Designing a nanobody against a Paenibacillus zinc ribbon domain-containing protein

The target is a zinc ribbon domain-containing protein from Paenibacillus: MGFFNKLKEGAGKAADLAKETVEVTRLNTQISAKKREIEKSHNRIGELIFSAFQQNDLSVAEGQVTTVCQEIVTLQHDILLLELKIKEVRNEKSCVCGKTITFNAKFCPSCGHQFVTDSE

The starting binder is a nanobody, numbered sequentially along its chain: QVQLVESGGGLVQPRGSLRLSCAASGFTFMMAIMSWYRQAPGKEREMVSTILVYTGKTNYSDSVKGRFTISRDNAKNTVYLHMNSLKPEDTAVYYCNAQTLGRNPWGQGTQVTVSS

Structure prediction before any mutation:
Amino acid sequence: MGFFNKLKEGAGKAADLAKETVEVTRLNTQISAKKREIEKSHNRIGELIFSAFQQNDLSVAEGQVTTVCQEIVTLQHDILLLELKIKEVRNEKSCVCGKTITFNAKFCPSCGHQFVTDSE
Amino acid sequence: QVQLVESGGGLVQPRGSLRLSCAASGFTFMMAIMSWYRQAPGKEREMVSTILVYTGKTNYSDSVKGRFTISRDNAKNTVYLHMNSLKPEDTAVYYCNAQTLGRNPWGQGTQVTVSS
């Protein structure tokens, strides 16, 4: 195994890591945008409830608040699917404690849980 | 009280079928994301399928696409997982999960065992 072959092998691994990082960054950017939309939706609910309170009848907001809540759960589902895609791209796993860790980890760094070696 | 109660697990032959049920209570079912996860011994919990209850939009892991179907019955606040063409690799404890505004409750799990 010559010096130039080791350089080529290292360059190939660096390019693969760069592609993974770009894809995860792209997916995280989409998640962040959807979280901002959820924040706007929370503010919209507050506006609707405040307006209904000023009209001395909170029930006037029910239909519009329901619609905004439906938009929020749709955004939450989109985020769930994006998070699952990130795990697939990173080849990651979740510990029983809820911490996300690398696929090859034998122990969770947060809680110390030992993973069975058959996942190697 | 928020509760998710799974049922329908058991021992089944390869290429067999099972239907799992998850009865939900204590939250607005129509505003939830309902999911099935599974965990085999010594393995991490993995997503199997999700459904956005309001729209009926579904998603499946690649390992179960074409074999499993998630559905819901809004009148009974219940989610089903119909599992066909079962394989020994599908052996696991299956968990129901709900994601509802600020909460992520889990059921206790139901064992599915596919004999080799």

All structures and changes in binding described here are computed predictions, not laboratory measurements.

Q: How does the binder fare with I33V+K57R, in CDR1 and CDR2?

A: It is predicted to bind more tightly and becomes the incumbent, the design that further changes build on. R57 keeps lysine's packing on target H77 and salt bridge to target D78, and adds a hydrogen bond to that histidine. The smaller V33 loses target Q76 but still meets H77, which binder T50 now packs against too. Arginine's extra hydrogen-bond donors may help, though neither change is isolated.

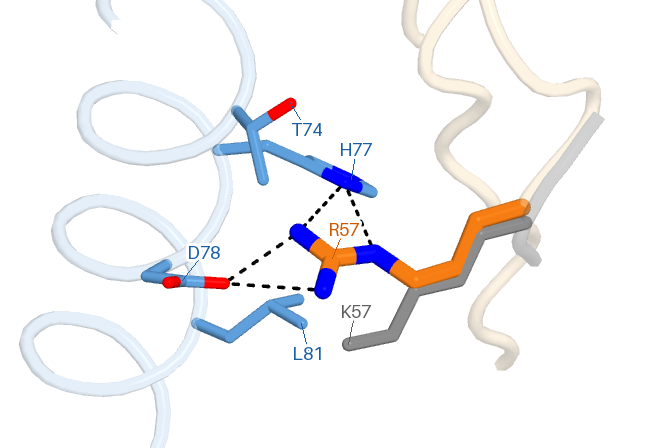
K57R beside target T74, H77, D78 and L81, with the old side chain gray, the new one orange and target residues blue. In every panel, a dashed line is a polar contact in that particular model; the description keeps to bonds found in a majority of the models.

Q: What about V33R+Y54N, in the same loops?

A: This variant scores far below the incumbent, with no reliable placement on the target. Before the changes, V33 rests against target H77, and Y54 packs and hydrogen-bonds with target Q70. Arginine may crowd the histidine, or asparagine may lack the ring's reach.

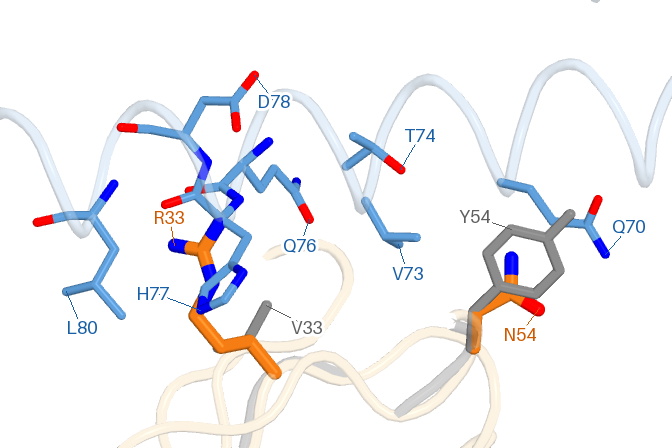
V33R+Y54N overlaid on the earlier pose, near target Q70, V73 and H77.

Q: What does T100H do in CDR3?

A: It underperforms heavily in silico. Neither side chain has a lasting target contact, yet binder M31 loses its packing on target C69 and V73, and binder T50 its packing on target H77. The effect appears indirect, perhaps through loop shape.

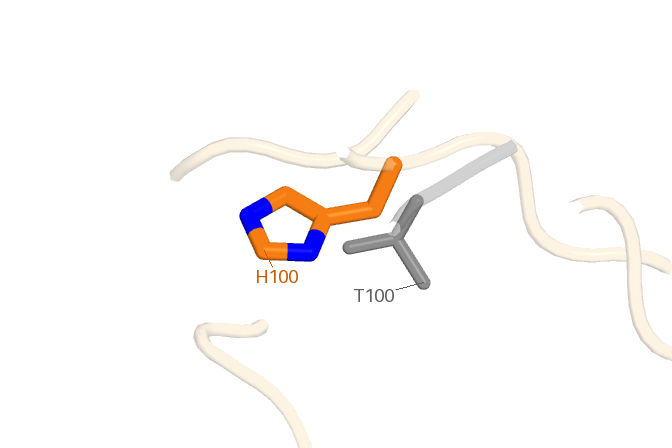
T100H, with the old binder overlaid on the new pose.

Q: How does M31I+R103E, in CDR1 and CDR3, compare?

A: The pair is computed to be strongly unfavorable, and its pose is uncertain. In the incumbent, M31 lies against target C69, Q70 and V73, while R103 has no stable partner. Branched isoleucine may fit that patch less well than flexible methionine, but the charge reversal could also contribute.

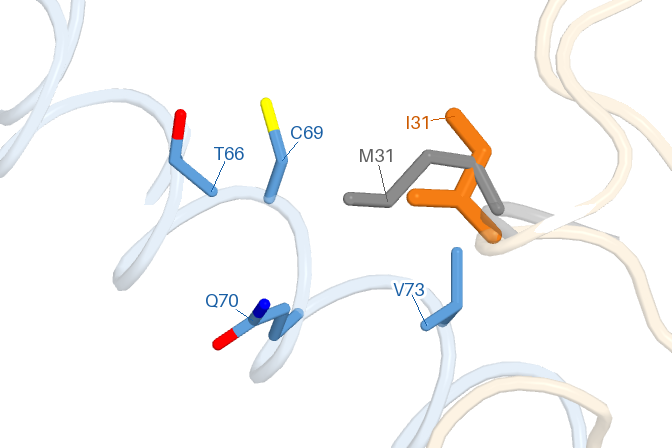
M31I overlaid on the earlier pose, near target T66, C69, Q70 and V73.

Q: And M31I+N59E, with the second change in CDR2?

A: Predicted binding is much weaker, with no dependable pose. Besides replacing the methionine, this variant puts a negative charge where N59 meets target L81. A carboxylate is a poor partner for leucine, though either change could be responsible.

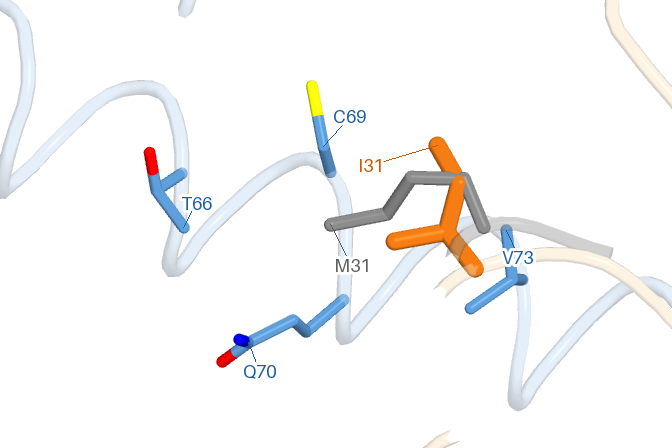
M31I superimposed on the earlier pose, beside target C69, Q70 and V73.

Q: What happens with R103E alone?

A: It scores below the incumbent. Position 103 still has no consistent contact, but the binder shifts. Its L101 gains packing on target C69, I72 and V73, and its D62 leaves the like-charged target E88. These apparent gains seem not to offset the rearrangement, which costs M31 its packing on target V73 and T50 its packing on target H77.

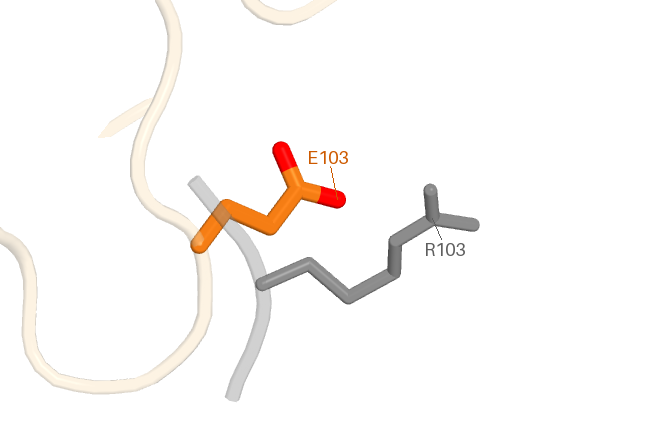
A close-up of R103E in the binder.

Q: How does Q99W, in CDR3, turn out?

A: It is predicted to bind far more weakly. Q99 only grazes target Q76 and L80, and the tryptophan variant has no convincing pose. There may be too little room for so large a ring.

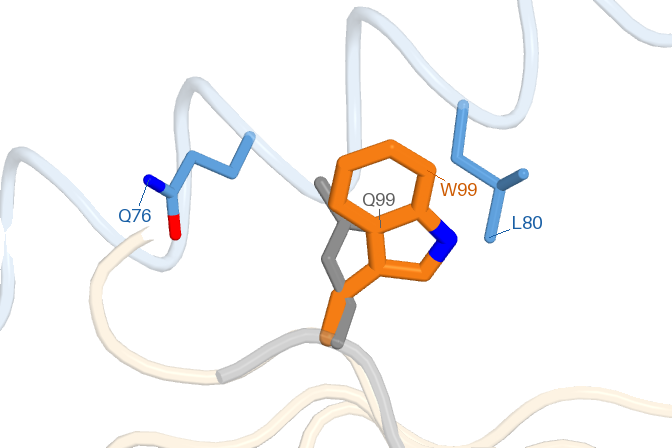
Q99W overlaid on the earlier pose, near target Q76 and L80.

Q: What comes of combining M31I+T100H?

A: The combination scores far below the incumbent and cannot be placed reliably. T100H is already very unfavorable alone, so this says little about how isoleucine suits the patch around target C69 and Q70.

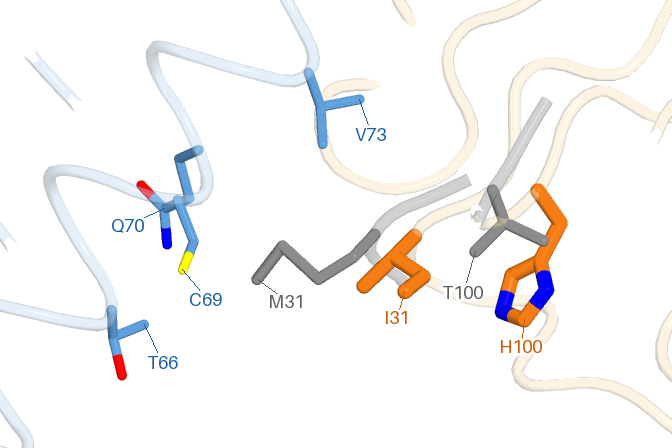
M31I+T100H, with target T66, C69, Q70 and V73.

Q: Does L52I, a swap between isomers in CDR2, make a difference?

A: Yes, it is computed to be highly unfavorable. L52 nestles against target V73, T74 and H77, whereas isoleucine leaves the pose unresolved. The two are similarly hydrophobic, so shape is the likely cause: isoleucine branches closer to the backbone.

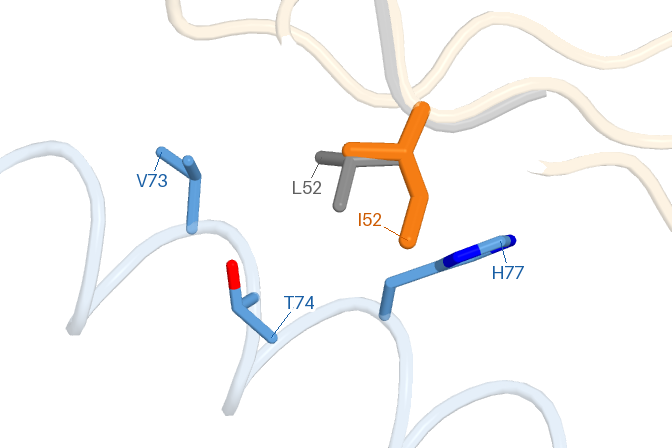
L52I overlaid on the earlier pose, near target V73, T74 and H77.

Q: Where does M34I+T100H, in CDR1 and CDR3, land?

A: It greatly underperforms in silico, without a trustworthy pose. Neither original residue holds on to the target, so contacts do not explain the result. T100H may be enough to account for it.

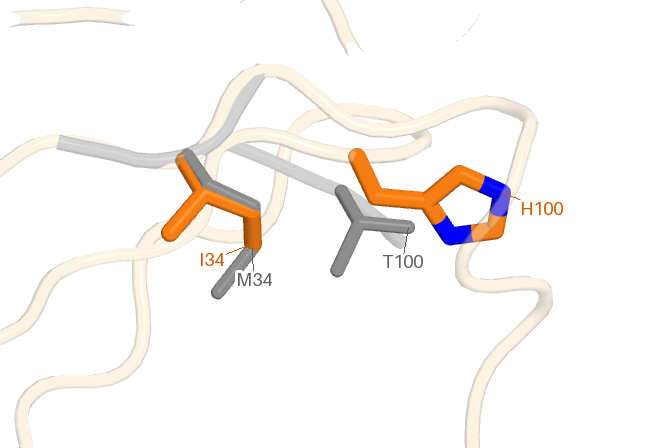
M34I+T100H overlaid on the earlier pose.

Q: What is the effect of L52V+N59H, both in CDR2?

A: Binding is predicted to be much weaker. H59 preserves the contact with target L81, but V52 keeps only target H77, giving up V73 and T74. Binder T50 also stops packing on that histidine. Valine looks too short for the site, although H59 may share the blame.

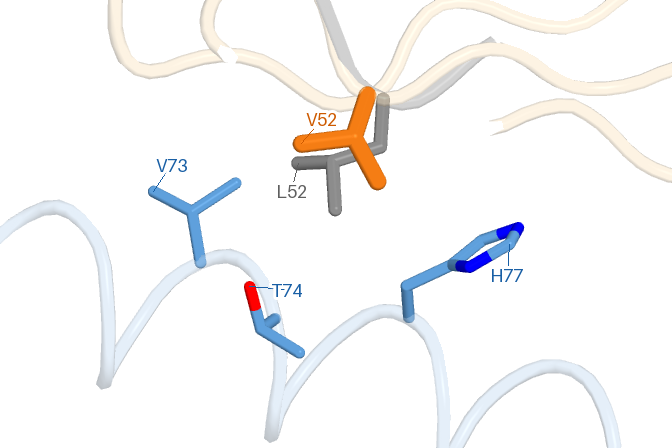
L52V beside target V73, T74 and H77.

Q: How about M31L+R57K, which restores the starting lysine?

A: This variant scores below the incumbent. L31 reaches target C69, Q70 and V73 just as methionine does. K57 retains the salt bridge to target D78 but lacks the hydrogen bond to target H77, and binder T50 loses its packing there. This mirrors the first variant and suggests that arginine matters, without ruling out a cost from leucine.

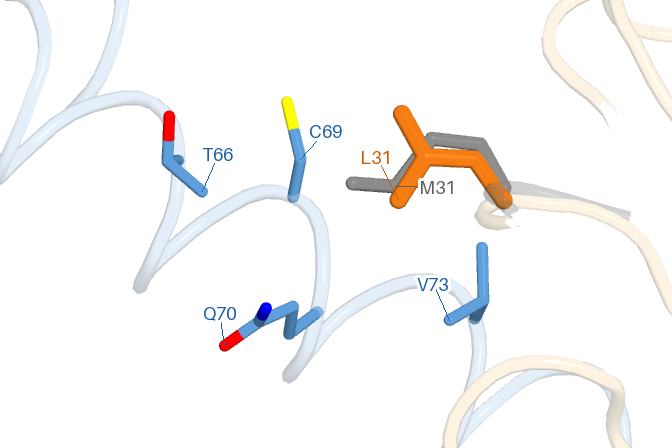
M31L beside target T66, C69, Q70 and V73.

Q: What does R57I do on its own?

A: It is computed to be very unfavorable, and no clear pose emerges. An isoleucine side chain can neither pair with the charge of target D78 nor hydrogen-bond to target H77, which probably explains the drop.

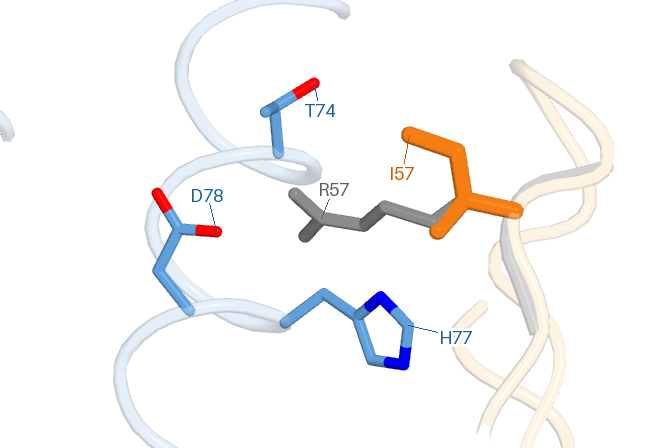
R57I overlaid on the earlier pose, near target T74, H77 and D78.

Q: How does the binder respond to Y54V+R57T?

A: It is predicted to bind far more weakly, and its placement is doubtful. Valine lacks the ring and hydroxyl that tyrosine offers target Q70, while threonine is uncharged and probably too short to reach target D78. Either loss could matter.

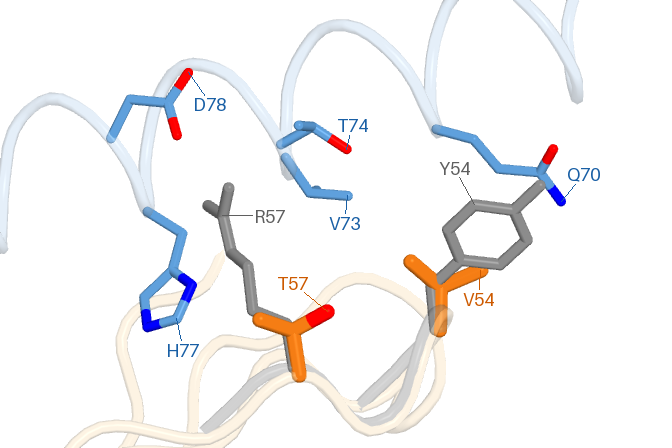
Y54V+R57T overlaid on the earlier pose, near target Q70, H77 and D78.

Q: What about L52P+Y54L, again in CDR2?

A: The variant scores far below the incumbent and has no settled pose. It replaces side chains that cover target Q70, V73, T74 and H77. Proline may distort the loop, and leucine cannot reproduce tyrosine's side-chain hydrogen bonding.

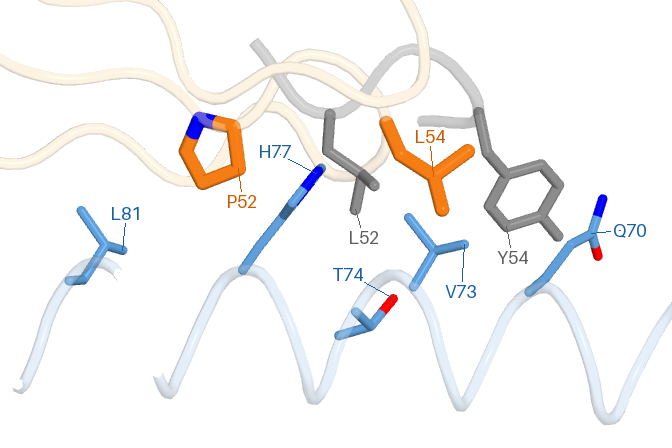
L52P+Y54L, with target Q70, V73, T74, H77 and L81.

Q: How does I51L+N59M, in the same loop, compare?

A: It underperforms by a wide margin in silico, leaving the pose uncertain. I51 only brushes target H77, and methionine seems a reasonable replacement for N59 beside the hydrophobic target L81. The contacts offer no clear explanation.

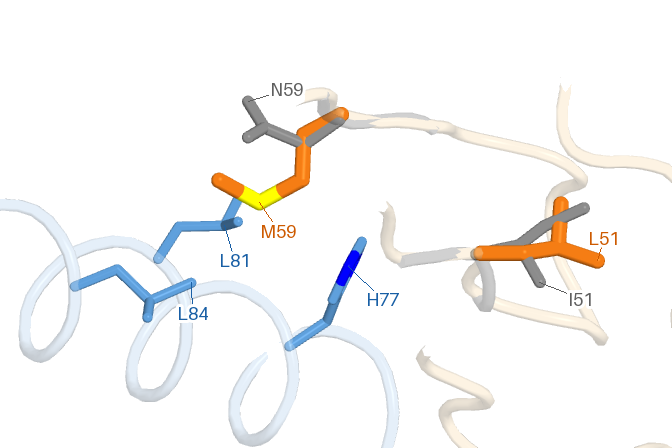
I51L+N59M overlaid on the earlier pose, near target H77, L81 and L84.

Q: What follows from S35N+Y54P, in CDR1 and CDR2?

A: The pair is computed to be strongly unfavorable, with no reliable pose. S35 makes only glancing contact with target L80, whereas Y54 engages target Q70. Trading the ring for a backbone-constraining proline is a plausible cause, but S35N is not tested separately.

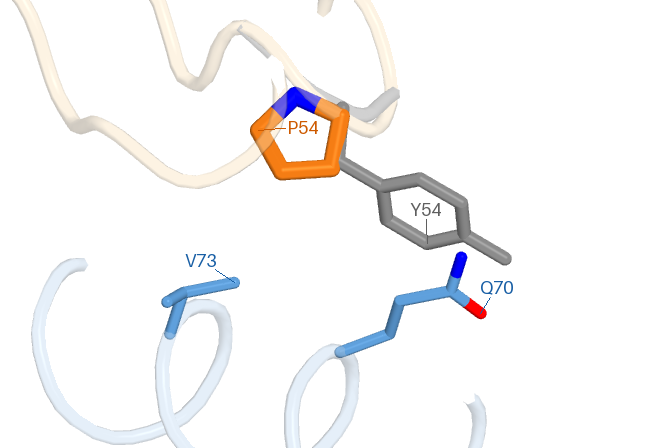
Y54P overlaid on the earlier pose, near target Q70 and V73.

Q: What does T55K do in CDR2?

A: It outperforms the incumbent in silico and takes its place. T55 has no lasting target contact, and K55 just brushes target T74, while binder M31 loses its packing on target V73. These contacts do not explain the gain, but they suggest that M31 need not reach that valine.

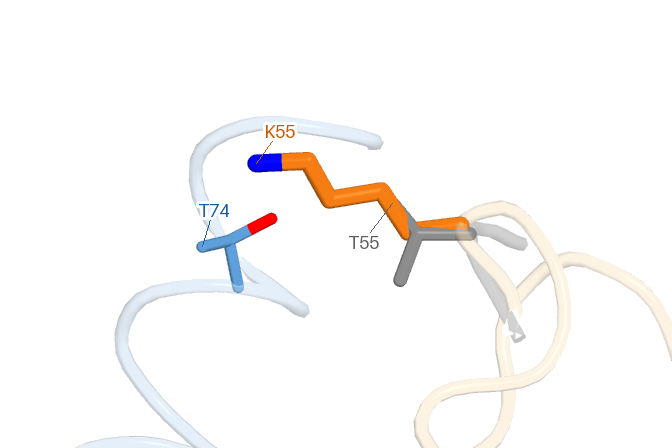
T55K beside target T74.

The best design overall carries I33V+T55K+K57R and is predicted to bind far more tightly than the start, with a confidently modelled interface: QVQLVESGGGLVQPRGSLRLSCAASGFTFMMAVMSWYRQAPGKEREMVSTILVYKGRTNYSDSVKGRFTISRDNAKNTVYLHMNSLKPEDTAVYYCNAQTLGRNPWGQGTQVTVSS

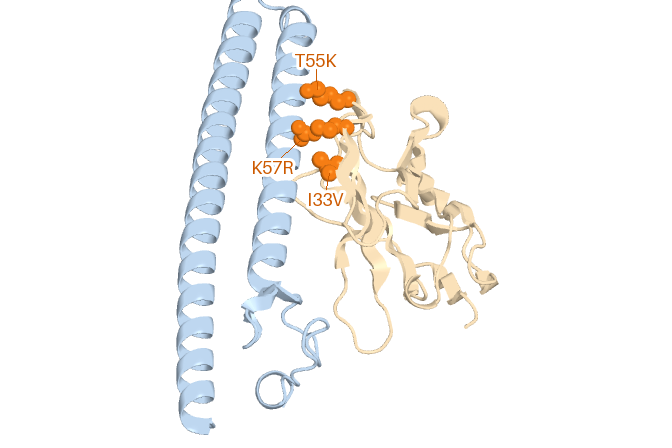
The final complex, with the target pale blue, the binder pale orange and side chains that differ from the start as orange spheres.

The predictions favor a binder that covers the target's helical surface from C69 to E88, chiefly with CDR2. Target H77 is the hub: binder V33, T50, L52 and R57 pack around it, and T50 and R57 also hydrogen-bond to it. Position 57 appears to need a long, positive hydrogen-bond donor, and the final arginine also reaches target D78 and the backbone of target T74. Position 52 favors leucine, even over its isomer. Tyrosine is worth keeping at 54, where it ends up packing on target Q70 and V73 and hydrogen-bonding to target T74, although it is only ever replaced alongside another change. Lysine is preferred to threonine at 55, for unclear reasons.

Around this core, the binder's flexible, hydrophobic M31 covers target C69 and Q70, and its neutral N59 meets target L81. In the framework, M47 rests on target L84 and E44 forms a salt bridge with target K87. Binder D62 remains near the like-charged target E88, and no variant replaces it.

The predictions argue against isoleucine at binder position 52 or 57, and against Q99W, T100H and R103E, even though those CDR3 positions have little or no direct contact. Less certainly, since the evidence comes from paired changes, they also disfavor isoleucine at 31, a smaller side chain at 54 and proline at 52 or 54.